Interviewer: The surface this binder covers is a largely helical face of bacterial phosphoribosyl-ATP pyrophosphatase, rich in hydrophobic side chains with polar ones among them.

The target is: MPDSLSKVEKEKQDLCFLPELYKLLENRRDEGQVEQSYTAKLMQEGLDSILKKIGEETTELVLAAKNSDHREQVHEISDLCYHLLVLMVYHGIPLDDIQSELKRRLGTSGIEEKKSRNLS

The starting binder is: GLSKEEKLAIAAPLFTLARLYGLDEEAKNVAKYYIDDEKERDEFIKKMKKVSDEVMRELVKIVKNH

In silico complex, binder last:
Amino acid sequence: MPDSLSKVEKEKQDLCFLPELYKLLENRRDEGQVEQSYTAKLMQEGLDSILKKIGEETTELVLAAKNSDHREQVHEISDLCYHLLVLMVYHGIPLDDIQSELKRRLGTSGIEEKKSRNLS
Amino acid sequence: GLSKEEKLAIAAPLFTLARLYGLDEEAKNVAKYYIDDEKERDEFIKKMKKVSDEVMRELVKIVKNH
């Protein structure tokens, strides 16, 4: 069934849009169309507004996790991830820098090292 | 120390973040770090794979519409 394999590959490509999403947010920052783009408005308001949204979304995520509500968790995680991307674009933090740090911290050697310190 | 709920509140977005960056093995390591019980860890991984796939799709919609 070549159609089902092609569909899975297309969905995988859609799910791996992070560099394209980052580029879209950069465009929103650079174009500055604040009447047409929430991202552009948030960027114009500046760092304090972005950080405030991150704090708010983090609080909502904690509440959603306590309730174990699947749709609420999806909603709050997605909102937090969006605002984190906005912060990264605002500060010019490249995606590759975050990926490398996550791989280092969350790789097997990083997790095993951290557990060894905590177990003592 | 952190309660179980606090650990899950940290582990969920971190798991999702790792998956957003294509770091599937690293996402599983998040579960190993925060959840000691193997049965609970396996349930978390199953649940959070579904959640993270939905987050990826929702994030695309949010960015394109904002």

How do they fit together?

Designer: The binder's first two helices lie against the target's stretch from L95 to K115, while its third meets the target's H70 to L85 and F17 to R28. All structures and binding effects here are computed estimates that experiments would have to confirm.

Interviewer: The first round edits the binder with Y33D/L59E. Y33, in helix 2, touches the target's I111, K114 and K115 and hydrogen-bonds to its N118. L59, in helix 3, nestles against the target's L21, C81, Y82 and L85. How is the predicted favourability of binding affected?

Designer: It goes down, and the binder shifts. D33 only grazes the target, and E59 loses the target's L85 while hydrogen-bonding to its Y82 backbone. A charge in that greasy pocket is probably costly, though either edit could be responsible. The starting sequence remains the working design.

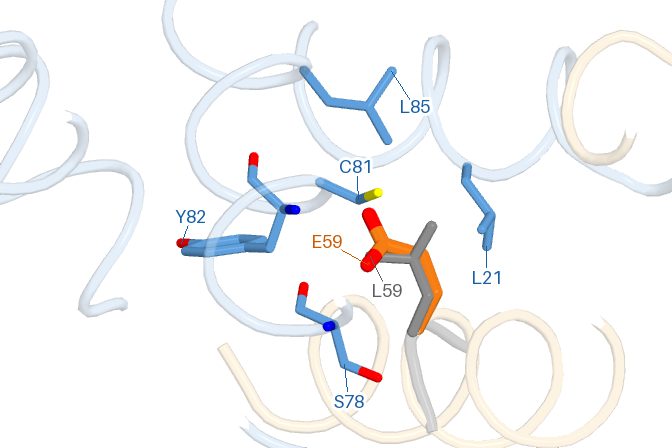
L59E beside the target's L21, C81, Y82 and L85, with the old side chain gray, the new one orange and target residues blue. Here and below, any dashes link polar atoms that lie close in one sampled model; the text follows the consensus of the predictions, so the two can differ.

Interviewer: If L59N, in that same pocket, were the only difference from the working design, would predicted binding remain the same?

Designer: No, it would decrease. N59 hydrogen-bonds to the target's S78 backbone but gives up leucine's packing. Even without a charge, a polar group seems a poor trade for hydrophobic contact here.

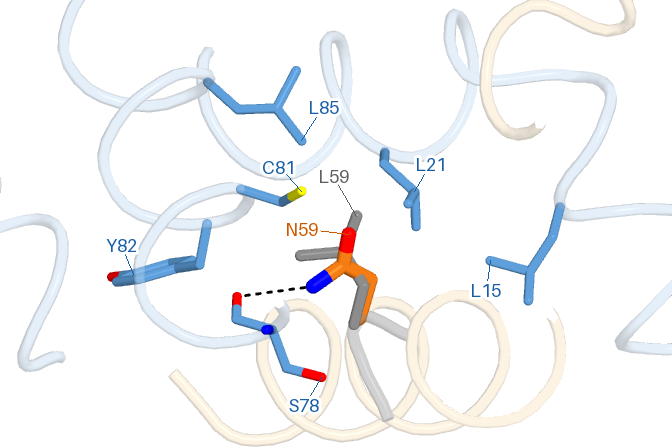
L59N with the target's L21, S78, C81, Y82 and L85.

Interviewer: Next is M48W/V63D, in helix 3. M48 has no regular partner. V63 rests on the target's L21, L24 and L25, and its backbone hydrogen-bonds to the target's R28. Does the pair reduce predicted affinity?

Designer: Yes, greatly, and the binder can no longer be placed reliably. Burying aspartate among leucines is a plausible cause, but the bulky tryptophan could also disturb the binder.

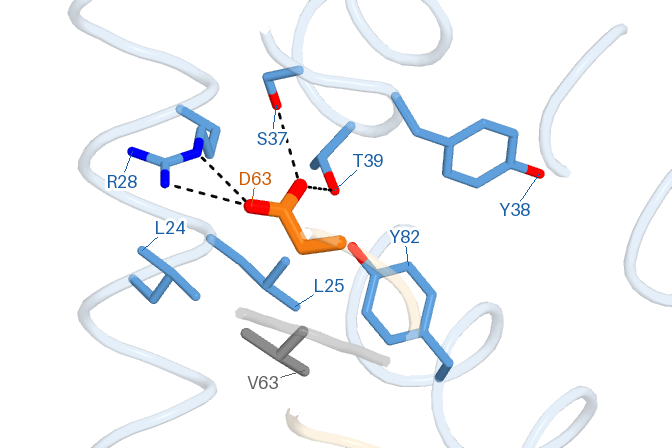
V63D with the target's L24, L25, R28 and Y82.

Interviewer: In L20Q/Y33R, helix 1's L20 starts against the target's C81, and Y33 against its I111, K114 and K115. Where does this variant land relative to the working design?

Designer: On par in the predictions, so it isn't kept. Q20 meets the target's L18, and R33 just brushes its R105 and L106. Tyrosine's contacts look dispensable, unless the glutamine compensates.

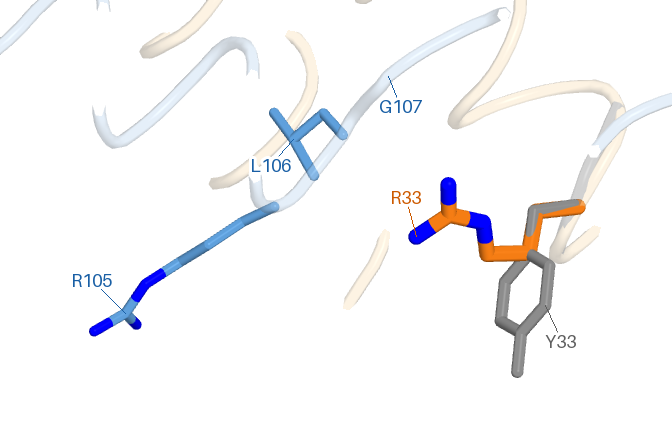
Y33R near the target's R105, L106 and G107, with the old binder laid onto the new pose.

Interviewer: Now V60T. This helix 3 valine touches the target's F17 and L21. What happens to the predicted favourability of binding?

Designer: It goes up, and V60T joins the working design. T60 keeps the target's L21 but loses steady contact with its F17. Threonine has valine's branched shape with a hydroxyl replacing a methyl, which may suit the edge of a hydrophobic patch, but the contacts don't explain the gain.

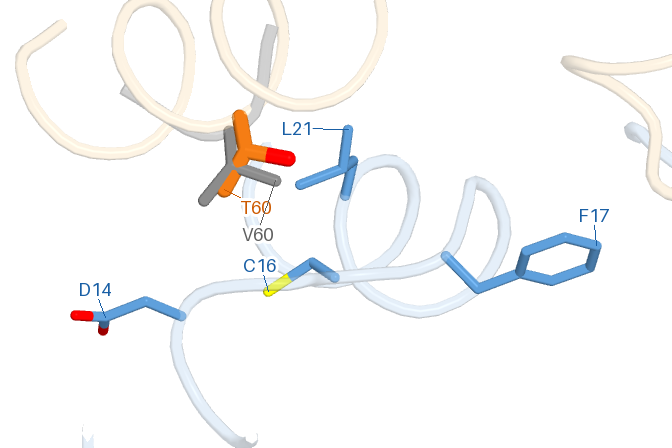
V60T with the target's D14, C16, F17 and L21.

Interviewer: Helix 1's L17 touches the target's L102, and helix 3's E58 its S78. With L17I/E58K as the only difference, would predicted binding hold?

Designer: No, it would decrease. I17 still reaches the target's L102, but K58 moves to its V74, and the binder's V55 loses a backbone hydrogen bond to the target's S78. That loosening may matter, though the isoleucine can't be excluded.

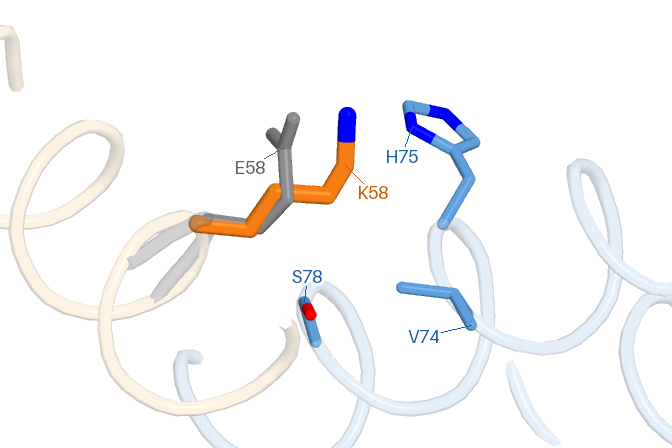
E58K with the target's V74, H75 and S78.

Interviewer: Then L23F/E26D. L23, in the loop after helix 1, contacts the target's Q99, L102 and K103. E26, in helix 2, lies against its K103 and L106. Does this reduce predicted affinity?

Designer: Yes, sharply. F23 keeps the same partners, and D26 even forms a salt bridge with the target's K103. But the binder's Y21 and N29 lose their hydrogen bonds to the target's Q99 and L106. A larger ring and a shorter acid may together unsettle the neighbouring fit.

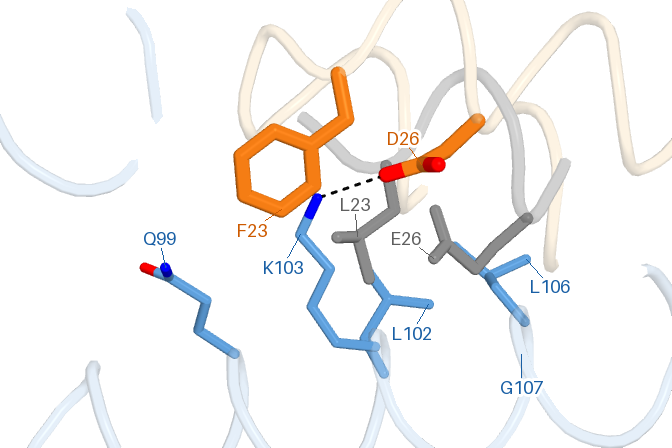
L23F/E26D with the target's Q99, L102, K103 and L106.

Interviewer: And L23G alone, at that same contact with the target's Q99, L102 and K103: where does it land?

Designer: Far below the working design in predicted binding. G23 makes no lasting contact, the binder's L17 comes off the target's L102, and its Y21 again loses the bond to the target's Q99. Leucine probably both fills this spot and steadies its neighbours, which flexible glycine cannot do.

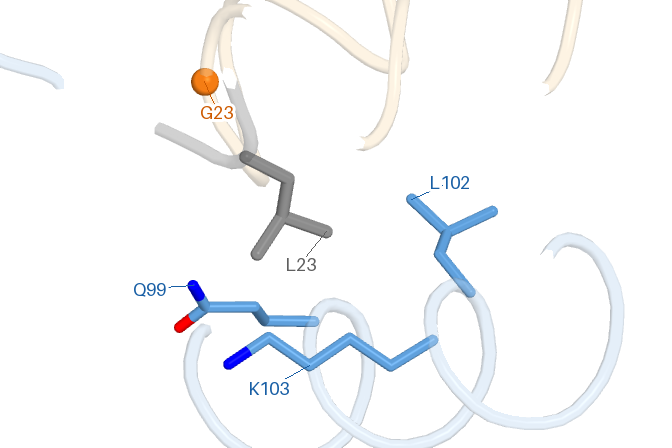
L23G with the target's Q99, L102 and K103.

Interviewer: T16I/Y21F changes helix 1. T16 now has no consistent partner, while Y21 sits among the target's L18, L95, I98, Q99 and L102. How does the predicted favourability of binding respond?

Designer: It goes up, and both edits enter the working design. F21 keeps those partners and the backbone hydrogen bond to the target's Q99, while I16 stays unengaged. Removing a hydroxyl may suit this mostly nonpolar pocket, and isoleucine may stabilize the binder, but the two can't be separated.

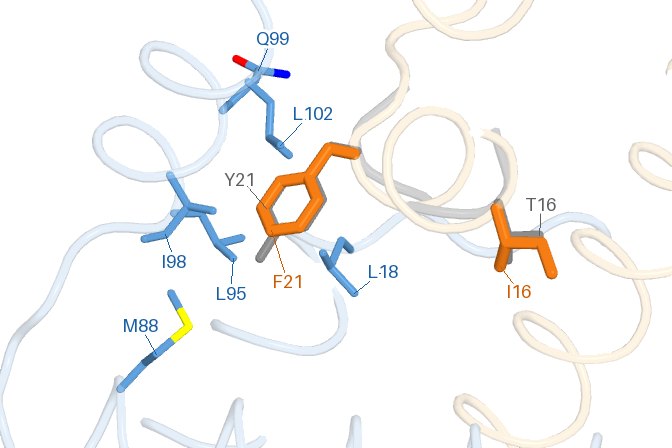
Y21F/T16I with the target's L18, L95, I98, Q99 and L102.

Interviewer: Helix 3's E54 hydrogen-bonds to the target's H70 and leans on its V74. If E54R were the only change, would predicted binding stay the same?

Designer: No, it would fall. R54 loses the hydrogen bond and hardly reaches the target's V74. Glutamate seems to have the right length and chemistry to accept a bond from histidine, whereas arginine is a donor.

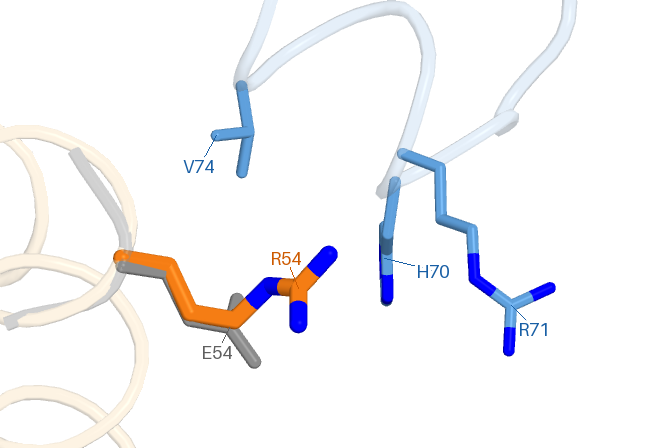
E54R with the target's H70, R71 and V74.

Interviewer: E25K/K32E swaps charges in helix 2. E25 has no settled contact, and K32 only skims the target's K115. Does it lower predicted affinity?

Designer: No, it leaves it about as is, and isn't adopted. K25 grazes the target's T108, and E32 its K115. Opposite charges seem to add little when they scarcely meet.

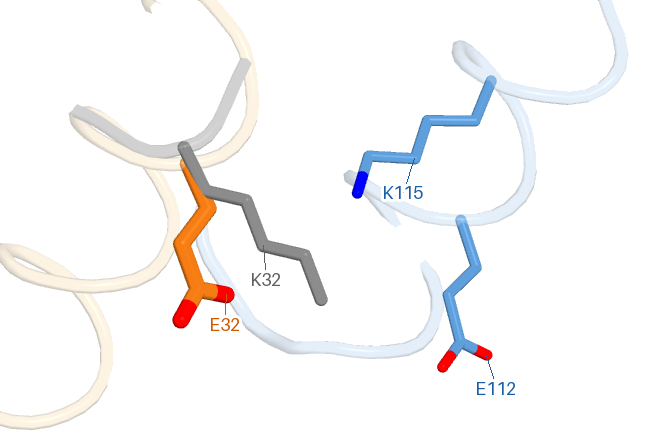
K32E with the target's E112 and K115.

Interviewer: D53E/M56K is in helix 3, where D53 has no stable partner and M56 touches the target's F17. Where does it land?

Designer: Level with the working design in the predictions, so nothing carries forward. E53 remains unengaged, K56 keeps the target's F17, and the binder's L59 now reaches that ring too. Lysine's long carbon chain can probably stand in for methionine.

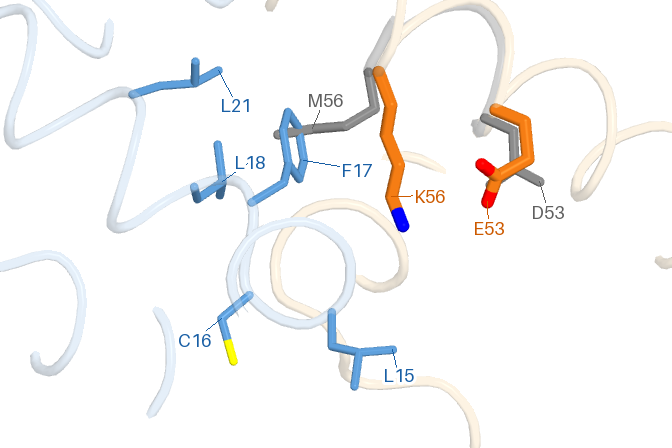
M56K/D53E with the target's L15, C16, F17 and L18.

Interviewer: Consider E54W/V63S. E54 meets the target's H70 and V74, and V63 its L21, L24 and L25. How is the predicted favourability of binding affected?

Designer: It goes down. W54 spreads over the target's H70, R71 and V74 without the hydrogen bond, and S63 makes only faint contacts. Serine is probably too small and polar for the leucine cluster, although both edits give something up.

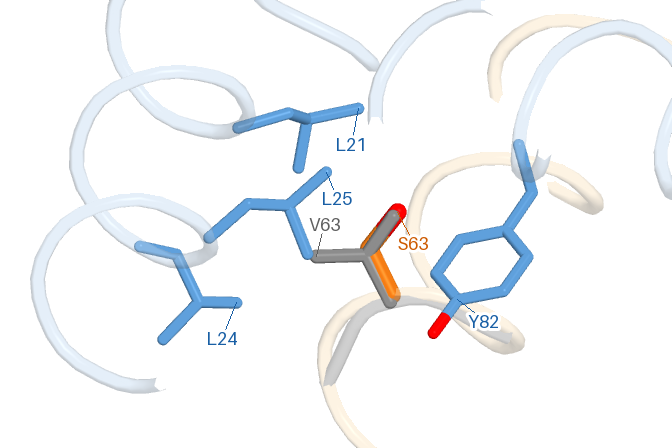
V63S with the target's L21, L24, L25 and Y82.

Interviewer: If those same positions became E54M/V63Y instead, would predicted binding match the working design?

Designer: No, it would decrease greatly. M54 retains only the target's V74. Y63 keeps valine's partners, yet the binder's L59 loses the target's L85, T60 loses the target's L21, and H66 loses a backbone bond to the target's T39. The large ring may crowd this end of the helix, on top of the lost histidine bond.

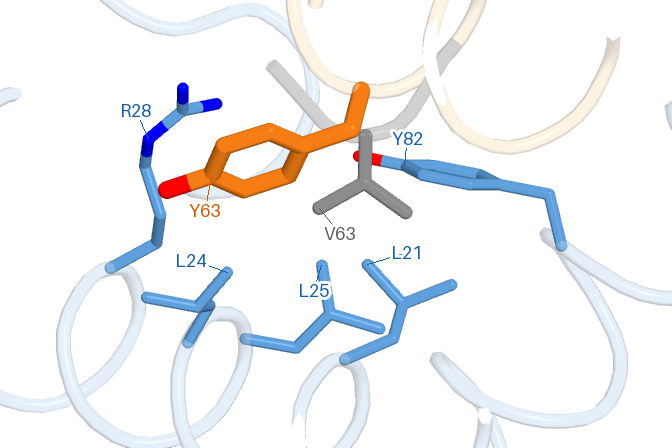
V63Y with the target's L21, L24, L25, R28 and Y82.

Interviewer: In L20H/E54D, L20 starts only lightly against the target's L18 and C81, and E54 has its bond to the target's H70. Does the pair reduce predicted affinity?

Designer: Yes, by a lot. H20 rests on the target's L18, and D54 touches its V74 but misses its H70. Aspartate keeps the charge and apparently lacks the reach, though the new histidine may share the blame.

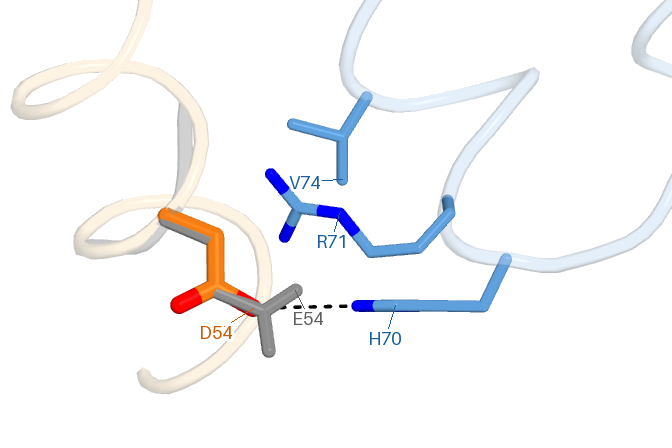
E54D with the target's H70, R71 and V74.

Interviewer: V51, in helix 3, now just grazes the target's H70. Where does V51A land?

Designer: On par in predicted binding, and the working design keeps valine. A51 makes the same glancing contact, so the extra methyl groups seem to contribute little.

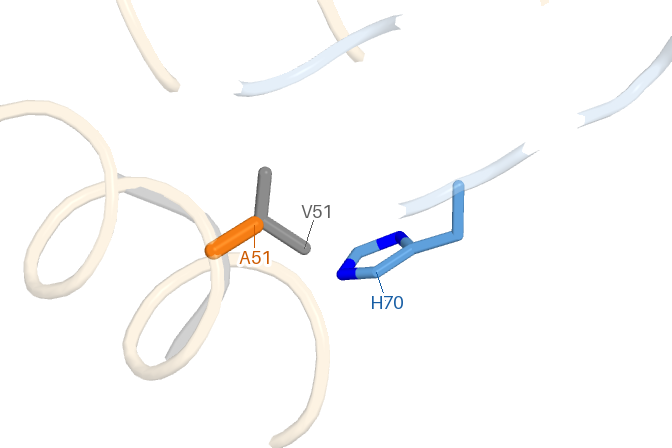
V51A beside the target's H70.

Interviewer: Take L20F/V63A, with L20 lightly touching the target's L18 and C81, and V63 seated on its L21, L24 and L25. What happens to the predicted favourability of binding?

Designer: It drops steeply. F20 engages the target's L18, C81 and L85, but the binder's L59 loses the target's L85, and A63 hardly meets the leucines. The ring may displace a useful contact while alanine leaves a gap; neither effect is isolated.

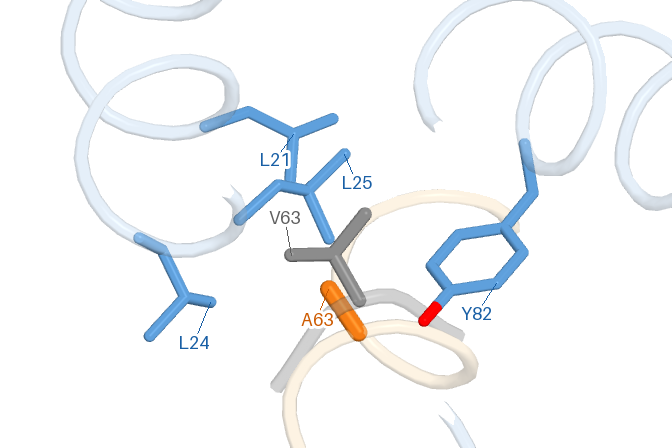
V63A with the target's L21, L24, L25 and Y82.

Interviewer: If M56K alone, at the methionine touching the target's F17, were the only difference, would predicted binding remain the same?

Designer: Yes, about the same, so methionine stays. K56 and the binder's L59 again both touch the target's F17. This suggests that the earlier pairing with D53E hid no opposing effects.

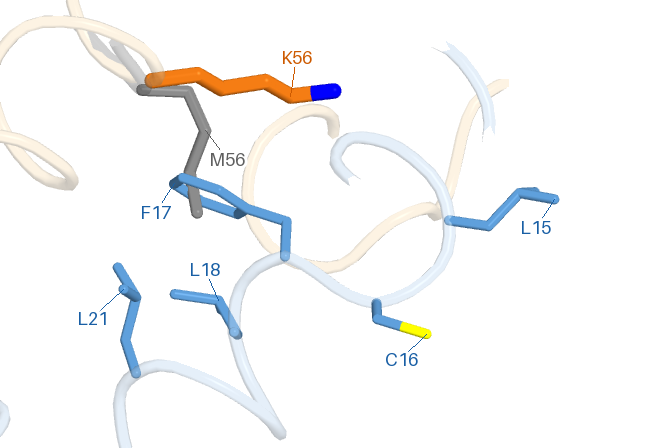
M56K with the target's L15, C16, F17 and L18.

Interviewer: Which design is best overall?

Designer: The one carrying T16I/Y21F/V60T, which is predicted to bind far better than the start, with a confidently modelled interface.

Its sequence is: GLSKEEKLAIAAPLFILARLFGLDEEAKNVAKYYIDDEKERDEFIKKMKKVSDEVMRELTKIVKNH

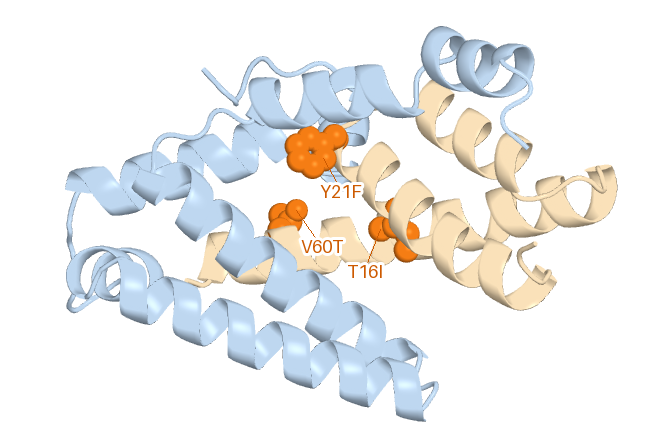
The whole final complex, with the target pale blue, the binder pale orange and the side chains that differ from the start as orange spheres.

Interviewer: So what does this target want from a binder?

Designer: The predictions favor well-fitted hydrophobic side chains: leucine at binder position 59 against the target's L21, C81, Y82 and L85, and leucine at 23 against its L102 and K103. Valine at binder position 63 looks well sized for the target's leucine cluster, though it was only ever changed alongside another residue. They also favor threonine at binder position 60, phenylalanine at 21 paired with isoleucine at 16, and glutamate at 54, reaching the target's H70. The binder's H66 adds backbone bonds around the target's S37 to T39, but its importance is untested.

Binder positions 25, 32, 51, 53 and 56 appear tolerant of the changes tried. The predictions argue against polar groups at 59, glycine at 23, losing the hydrogen bond at 54, and shrinking, enlarging or charging 63. A new contact is no sure gain if its neighbours lose theirs.